# Substitutions in a minibinder against a bacterial inorganic diphosphatase

Target, a bacterial inorganic diphosphatase: MDNKLLLAGVISISMLTSTAHAESLGNLAFSDTTPYTSAMTLKDDFTIAGDVDLMAMDAINSNGYANAIIEIPTGTSAKWEVSKEDPSAVYWEYKDGEPRVVNYLGYPGNYGAIPGTALPKELGGDGDPLDVIVLGQALPRGEVVDVRVIGVLKMLDDGEQDDKLVAVLTQDSPFAHIESMQQLDSEFPGVSQIVDTWFANYKGPDGGMEGLGFEDAESALAVLEAAAENFSAMQ

Starting binder: DDDDIDFEEFAELLRKAMADDGVSDEEAEEIIKKYEKAFKRLKKNLGKSPNGKLAARLLILQYRAYRRRRRAQ

All structures and binding outcomes described here come from computation, not from experiment.

## Helix 2 and the target's S62–Y65 stretch

The first candidate makes R41N and N45Q in the binder's helix 2. R41 hydrogen-bonds to the target's N63 backbone and Y65, while N45 rests against target R148 and bonds to the V149 backbone. The pair is computed to be favorable, and the candidate becomes the parent sequence. N41 keeps the N63 bond and still lies against Y65, while the longer Q45 reaches both Y65 and R148. Either substitution could be responsible.

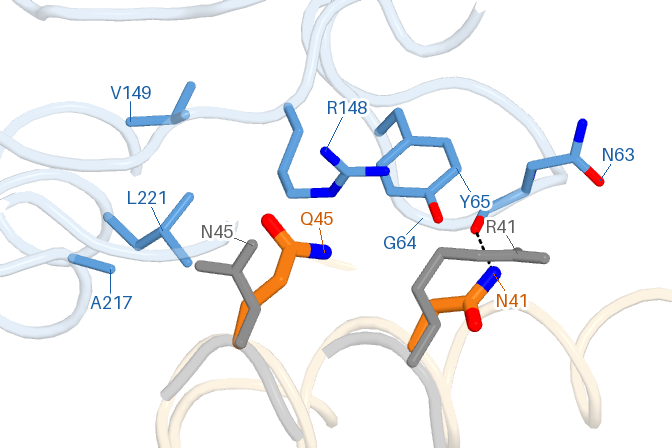
R41N and N45Q near target N63, Y65, R148 and V149, with old side chains in gray, new ones in orange and target residues in blue. Here and below, any dashes link polar atoms that lie close in one sampled model; the text goes by what most predictions agree on, which may be fewer bonds.

Next comes A38G, which removes a helix 2 methyl group that touches target N63. It ranks higher and is carried forward. G38 forms a backbone-to-backbone hydrogen bond with target S62, and binder Q45 trades its Y65 contact for a bond to the target's V149 backbone. Glycine usually costs a helix some stability, but here it probably lets the two main chains draw closer.

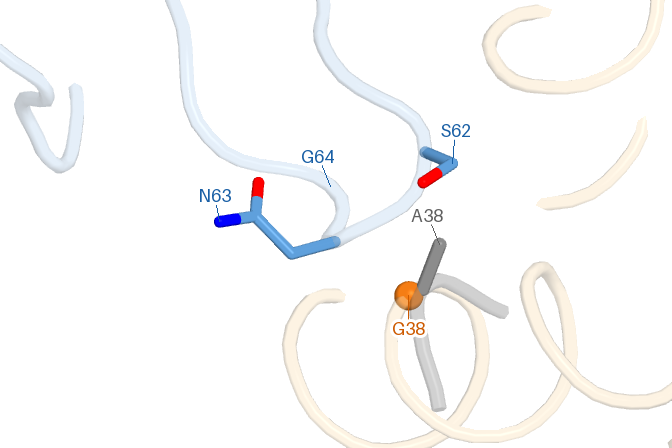
A38G beside target S62, N63 and G64.

## Helix 3 and the target's I60 loop and E225 helix

In helix 3, Q62S shortens a side chain that hydrogen-bonds to target D58 and leans on N61. The substitution is expected to enhance affinity and joins the parent sequence. The binder's S62 nestles against target I60 and bonds to its backbone, suggesting that a short polar group fits this loop better than a long one.

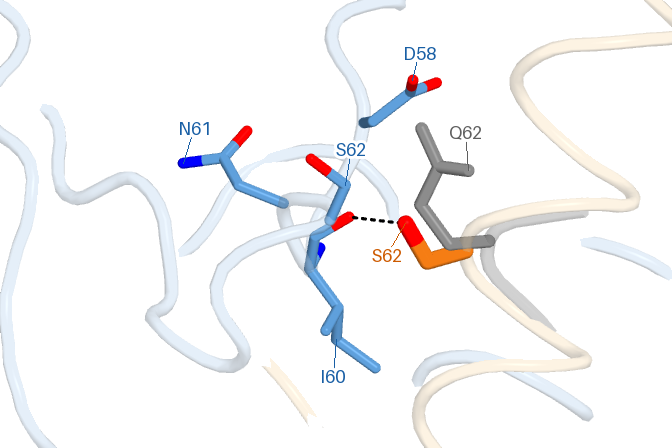
Q62S among target D58, I60, N61 and S62.

S62W replaces that same serine, with its hold on target I60, by tryptophan. This candidate comes out far behind in the prediction and is discarded. W62 lies against target N61 and S62, and the I60 hydrogen bond is gone. The ring is probably too bulky for the space serine occupies.

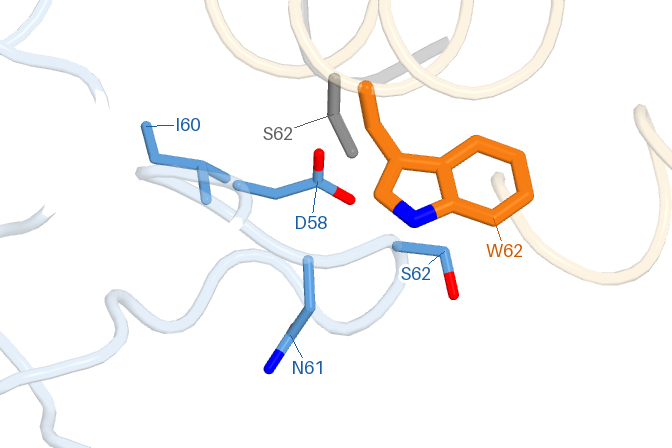
S62W with target D58, I60, N61 and S62.

R57F and L61P are tried together. Binder R57 forms a salt bridge with target E225, and L61 rests on E225 and E229. The candidate ranks much lower, so the parent sequence stays. F57 touches both glutamates but cannot pair with their charge, and P61 only grazes target D58. Proline also lacks the backbone NH that a helix relies on, so the lost salt bridge, a distorted helix or both may be at fault.

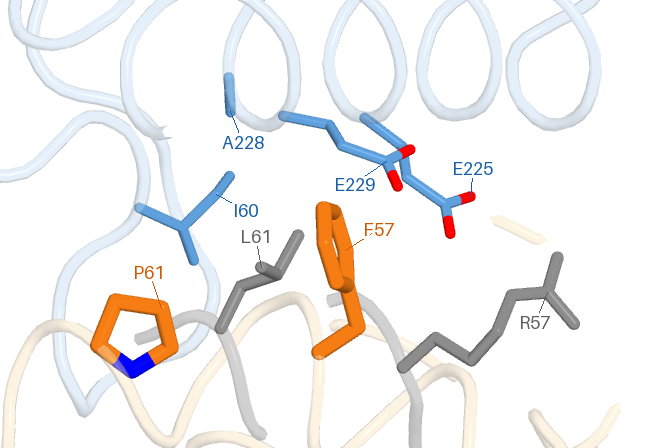
R57F and L61P facing target I60, E225, A228 and E229.

The next candidate pairs L58F with Y66E. Binder L58 sits against target I60, L221 and E225, whereas Y66 merely brushes D58. The prediction is essentially unchanged, and neither substitution is kept. F58 retains I60 and L221 and exchanges E225 for L224, while E66 remains marginal. This hydrophobic patch seems to accept either leucine or a ring.

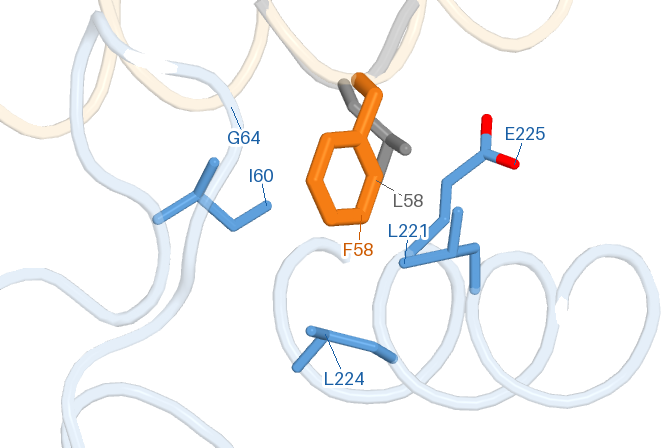
L58F against target I60, L221, L224 and E225.

## Both helices along the target surface

K34E and L46V both alter helix 2, where K34 touches target S62 and L46 covers A217, E218 and L221. Together they are expected to reduce affinity and are dropped. E34 adds a hydrogen bond to target S62, but V46 reaches only E218. The thinner hydrophobic contact is a plausible cause, although the charge reversal could contribute.

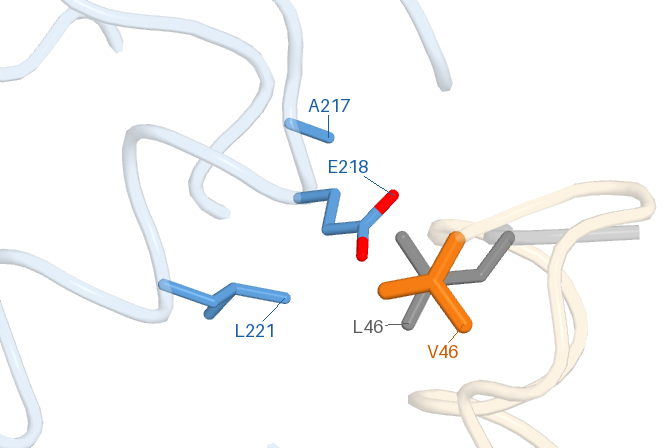
L46V beside target A217, E218 and L221.

G38A with L61F changes a residue in each helix. In this model of the parent sequence, G38 lightly touches target S62, N63 and G64, and L61 lies on E225 and E229. The combination is computed to be strongly unfavorable and is rejected. A38 again meets N63, binder K34 loses touch with target S62, and F61 shifts to A228, E229 and S232. Alanine has already ranked below glycine at 38, so it probably explains part of the drop, leaving the effect of F61 uncertain.

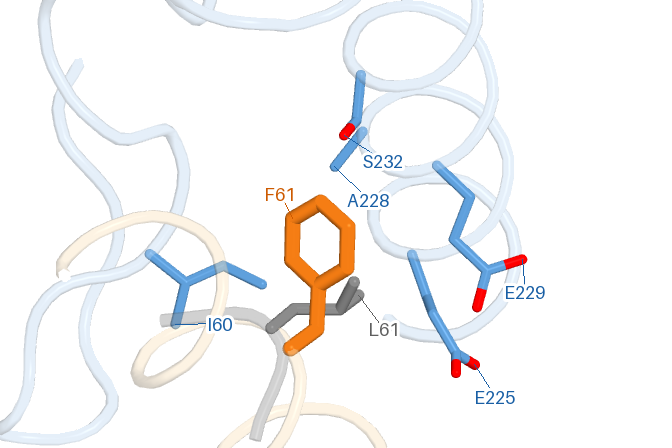
L61F with target E225, A228, E229 and S232.

L54F enlarges a helix 3 residue that rests on target E218 and L221. It ranks about level with the parent sequence, which is retained. F54 adds contact with target A222, while binder N51 loses its hydrogen bond to E218. The gain and loss may offset each other.

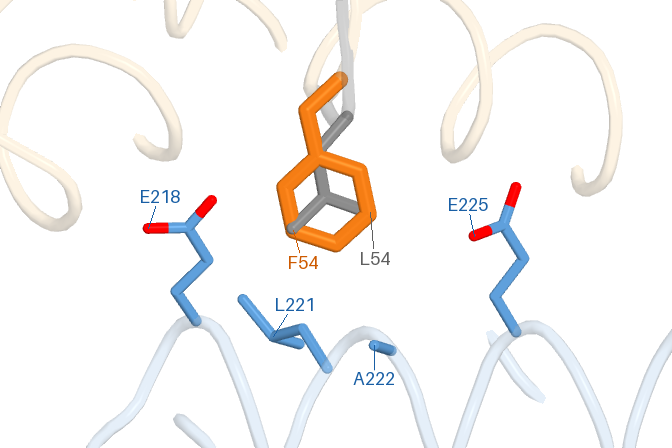
L54F near target E218, L221 and A222.

L59R puts a charge on helix 3 where leucine only skims target N61, S62 and G64. The candidate falls far behind in the prediction and is set aside. The model cannot place this binder reliably, so contacts offer no explanation. One possibility is that L59 supports the binder's own fold.

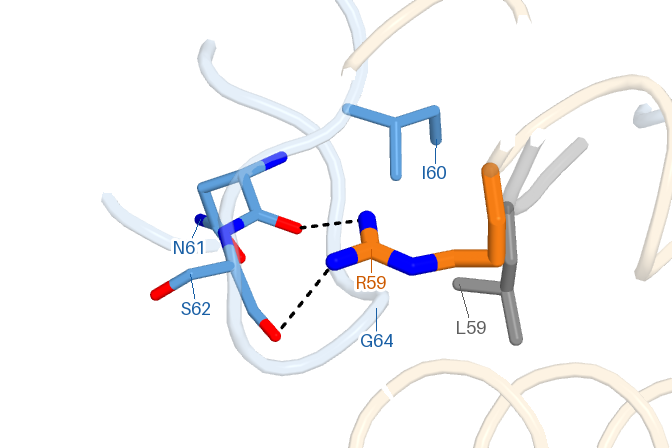
L59R near target I60, N61, S62 and G64.

## The connecting loop and the flanking helical positions

In the loop between helices 2 and 3, S49T adds a methyl group to a serine that hydrogen-bonds to target E218. The substitution is computed to be neutral and is not adopted. T49 has no consistent contact with the target, suggesting that the serine's bond contributes little.

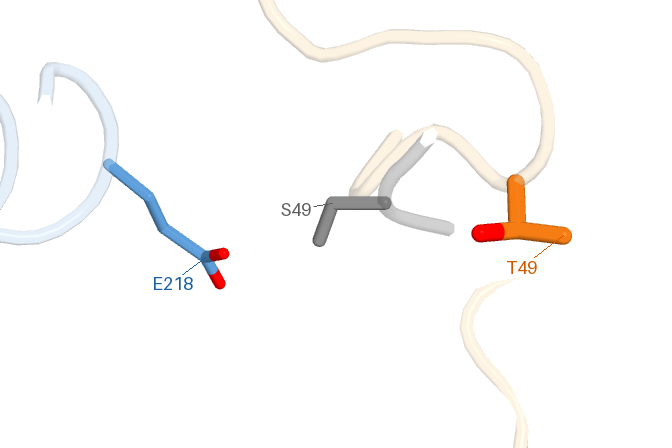
S49T beside target E218.

Q45R replaces the helix 2 glutamine that bonds to the target's V149 and E179 backbones and touches R148 and A217. It ranks lower, and Q45 stays. R45 bonds to the G64 and V149 backbones and lies against Y65, R148 and E179, but it brings a positive charge close to R148. Repulsion there may outweigh the new contacts.

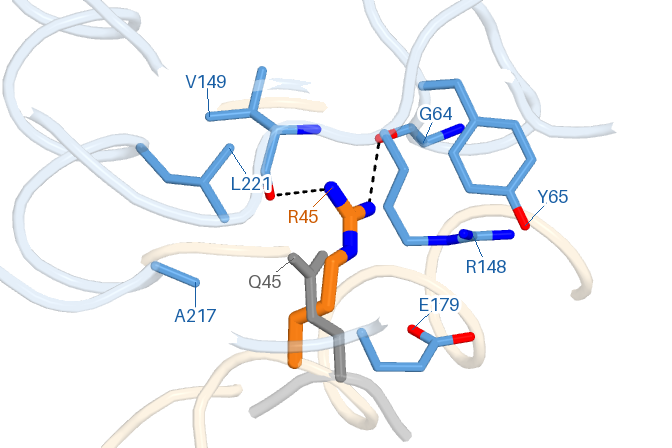
Q45R among target G64, Y65, R148, V149 and E179.

L54N and R69P arrive together in helix 3. L54 covers target E218 and L221, and R69 forms a salt bridge with D58. The pair is computed to be unfavorable and is left out. N54 scarcely reaches E218, and P69 makes no lasting target contact. Lost hydrophobic cover, the lost charge pair and proline's strain on the helix are all possible causes.

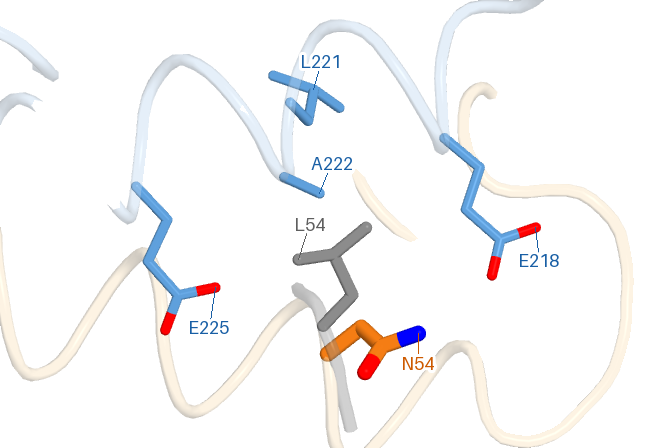
L54N with target E218, L221, A222 and E225.

R68D reverses the charge of a helix 3 residue that, in this model, just brushes target S232. Expected affinity is about the same, and the parent sequence stands. D68 has no stable partner on the target, so this position appears to matter little.

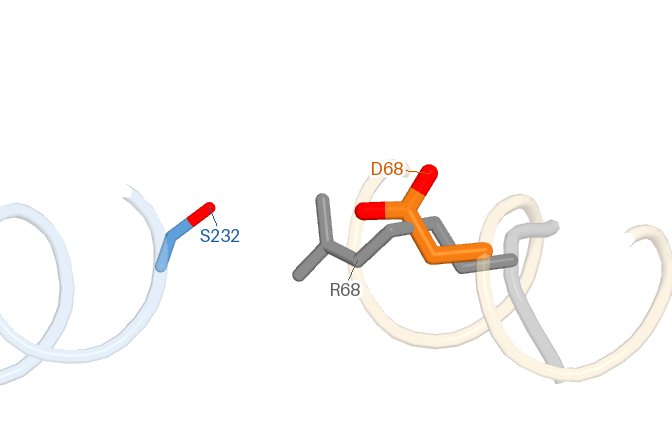
R68D near target S232.

Another candidate combines N41T with the loop substitution N51K. N41 hydrogen-bonds to the target's N63 backbone and Y65, and N51 bonds to E218. It comes out behind in the prediction and is not kept. K51 gains a salt bridge with E218, but T41 only leans on Y65, and binder K44 loses its salt bridge with target E179. Threonine may be too short to replace asparagine's bonds, though its effect is not isolated.

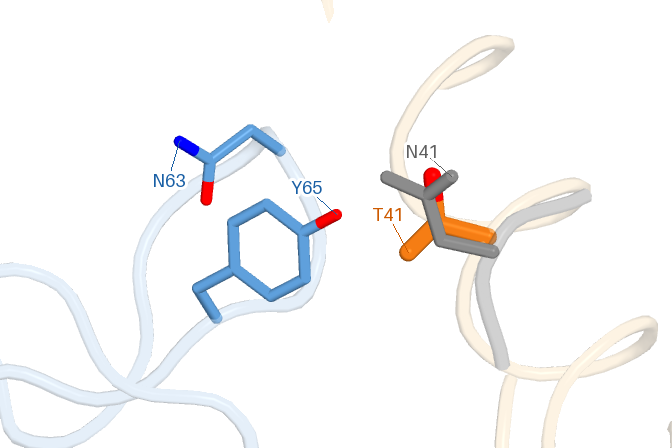
N41T beside target N63 and Y65.

K48G in the loop and R67L in helix 3 replace residues that have no consistent target contact. The candidate ranks higher and becomes the parent sequence. Neither new residue engages the target steadily, so the contacts do not explain the gain. An effect on the binder's own shape or charge is possible.

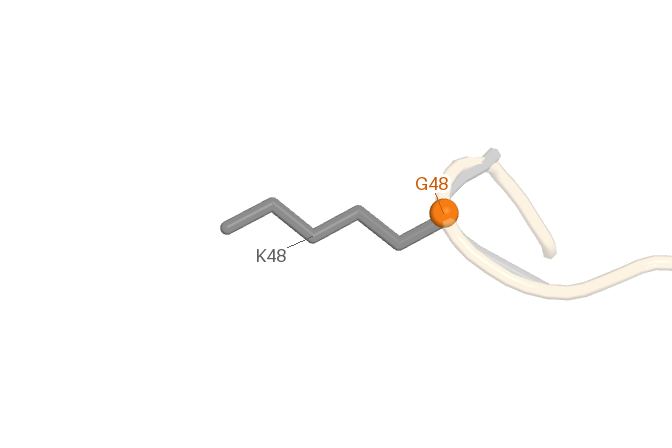
K48G, with no target residue close enough to be drawn.

G38N adds a side chain where glycine's backbone bonds to that of target S62. It is expected to reduce affinity sharply, and glycine is retained. N38 still bonds to the S62 backbone and touches N63, but binder N41 loses its N63 bond and its rest on Y65, and K44 loses its salt bridge to target E179. As with alanine, a side chain here probably holds helix 2 away from the target.

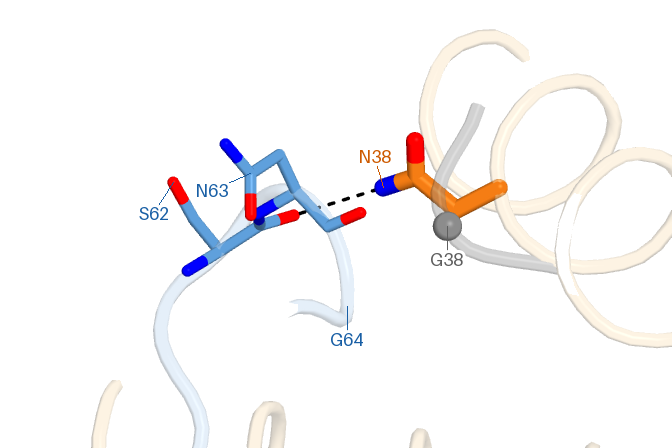
G38N against target S62, N63 and G64.

## What the target asks of a binder

The best design carries A38G, R41N, N45Q, K48G, Q62S and R67L. It ranks far higher than the starting binder, and its interface is predicted with confidence.

Best sequence: DDDDIDFEEFAELLRKAMADDGVSDEEAEEIIKKYEKGFKNLKKQLGGSPNGKLAARLLILSYRAYLRRRRAQ

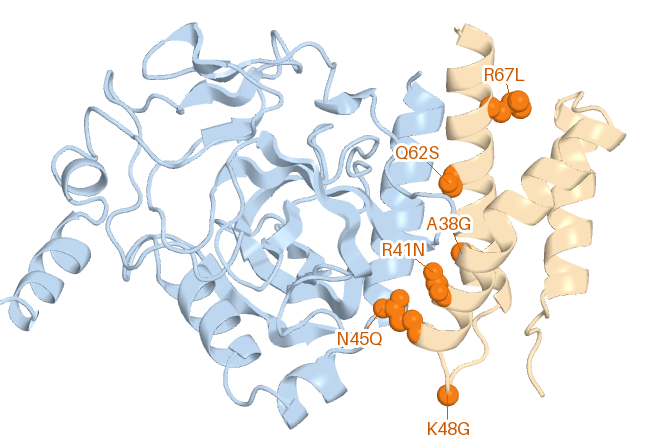
The whole final complex, with the target in pale blue, the binder in pale orange and side chains that differ from the start as orange spheres.

The predictions favor small residues where the binder meets the target's I60–N63 loop. The clearest evidence is for glycine at binder position 38 and serine at 62, each bonding to the target's backbone. Farther along helix 2, they favor neutral amides, with N41 reaching the target's N63 backbone and Q45 the V149 and E179 backbones.

Binder L46, L54 and L58 supply hydrophobic cover around target L221, and L61 extends the contact to E225 and E229. Phenylalanine appears tolerated at 54 and 58, without benefit. Binder K44, R57 and R69 pair with target E179, E225 and D58 respectively, although none of these salt bridges is tested alone. Positions 49 and 68 appear more forgiving, while G48 and L67 are favored as a pair for reasons that remain unclear.

The predictions argue against adding a side chain at 38, bulk at 62, or arginine at 45 or 59. With less certainty, because these changes come in pairs, they also discourage proline in helix 3, threonine at 41 and trimming the leucines at 46 and 54.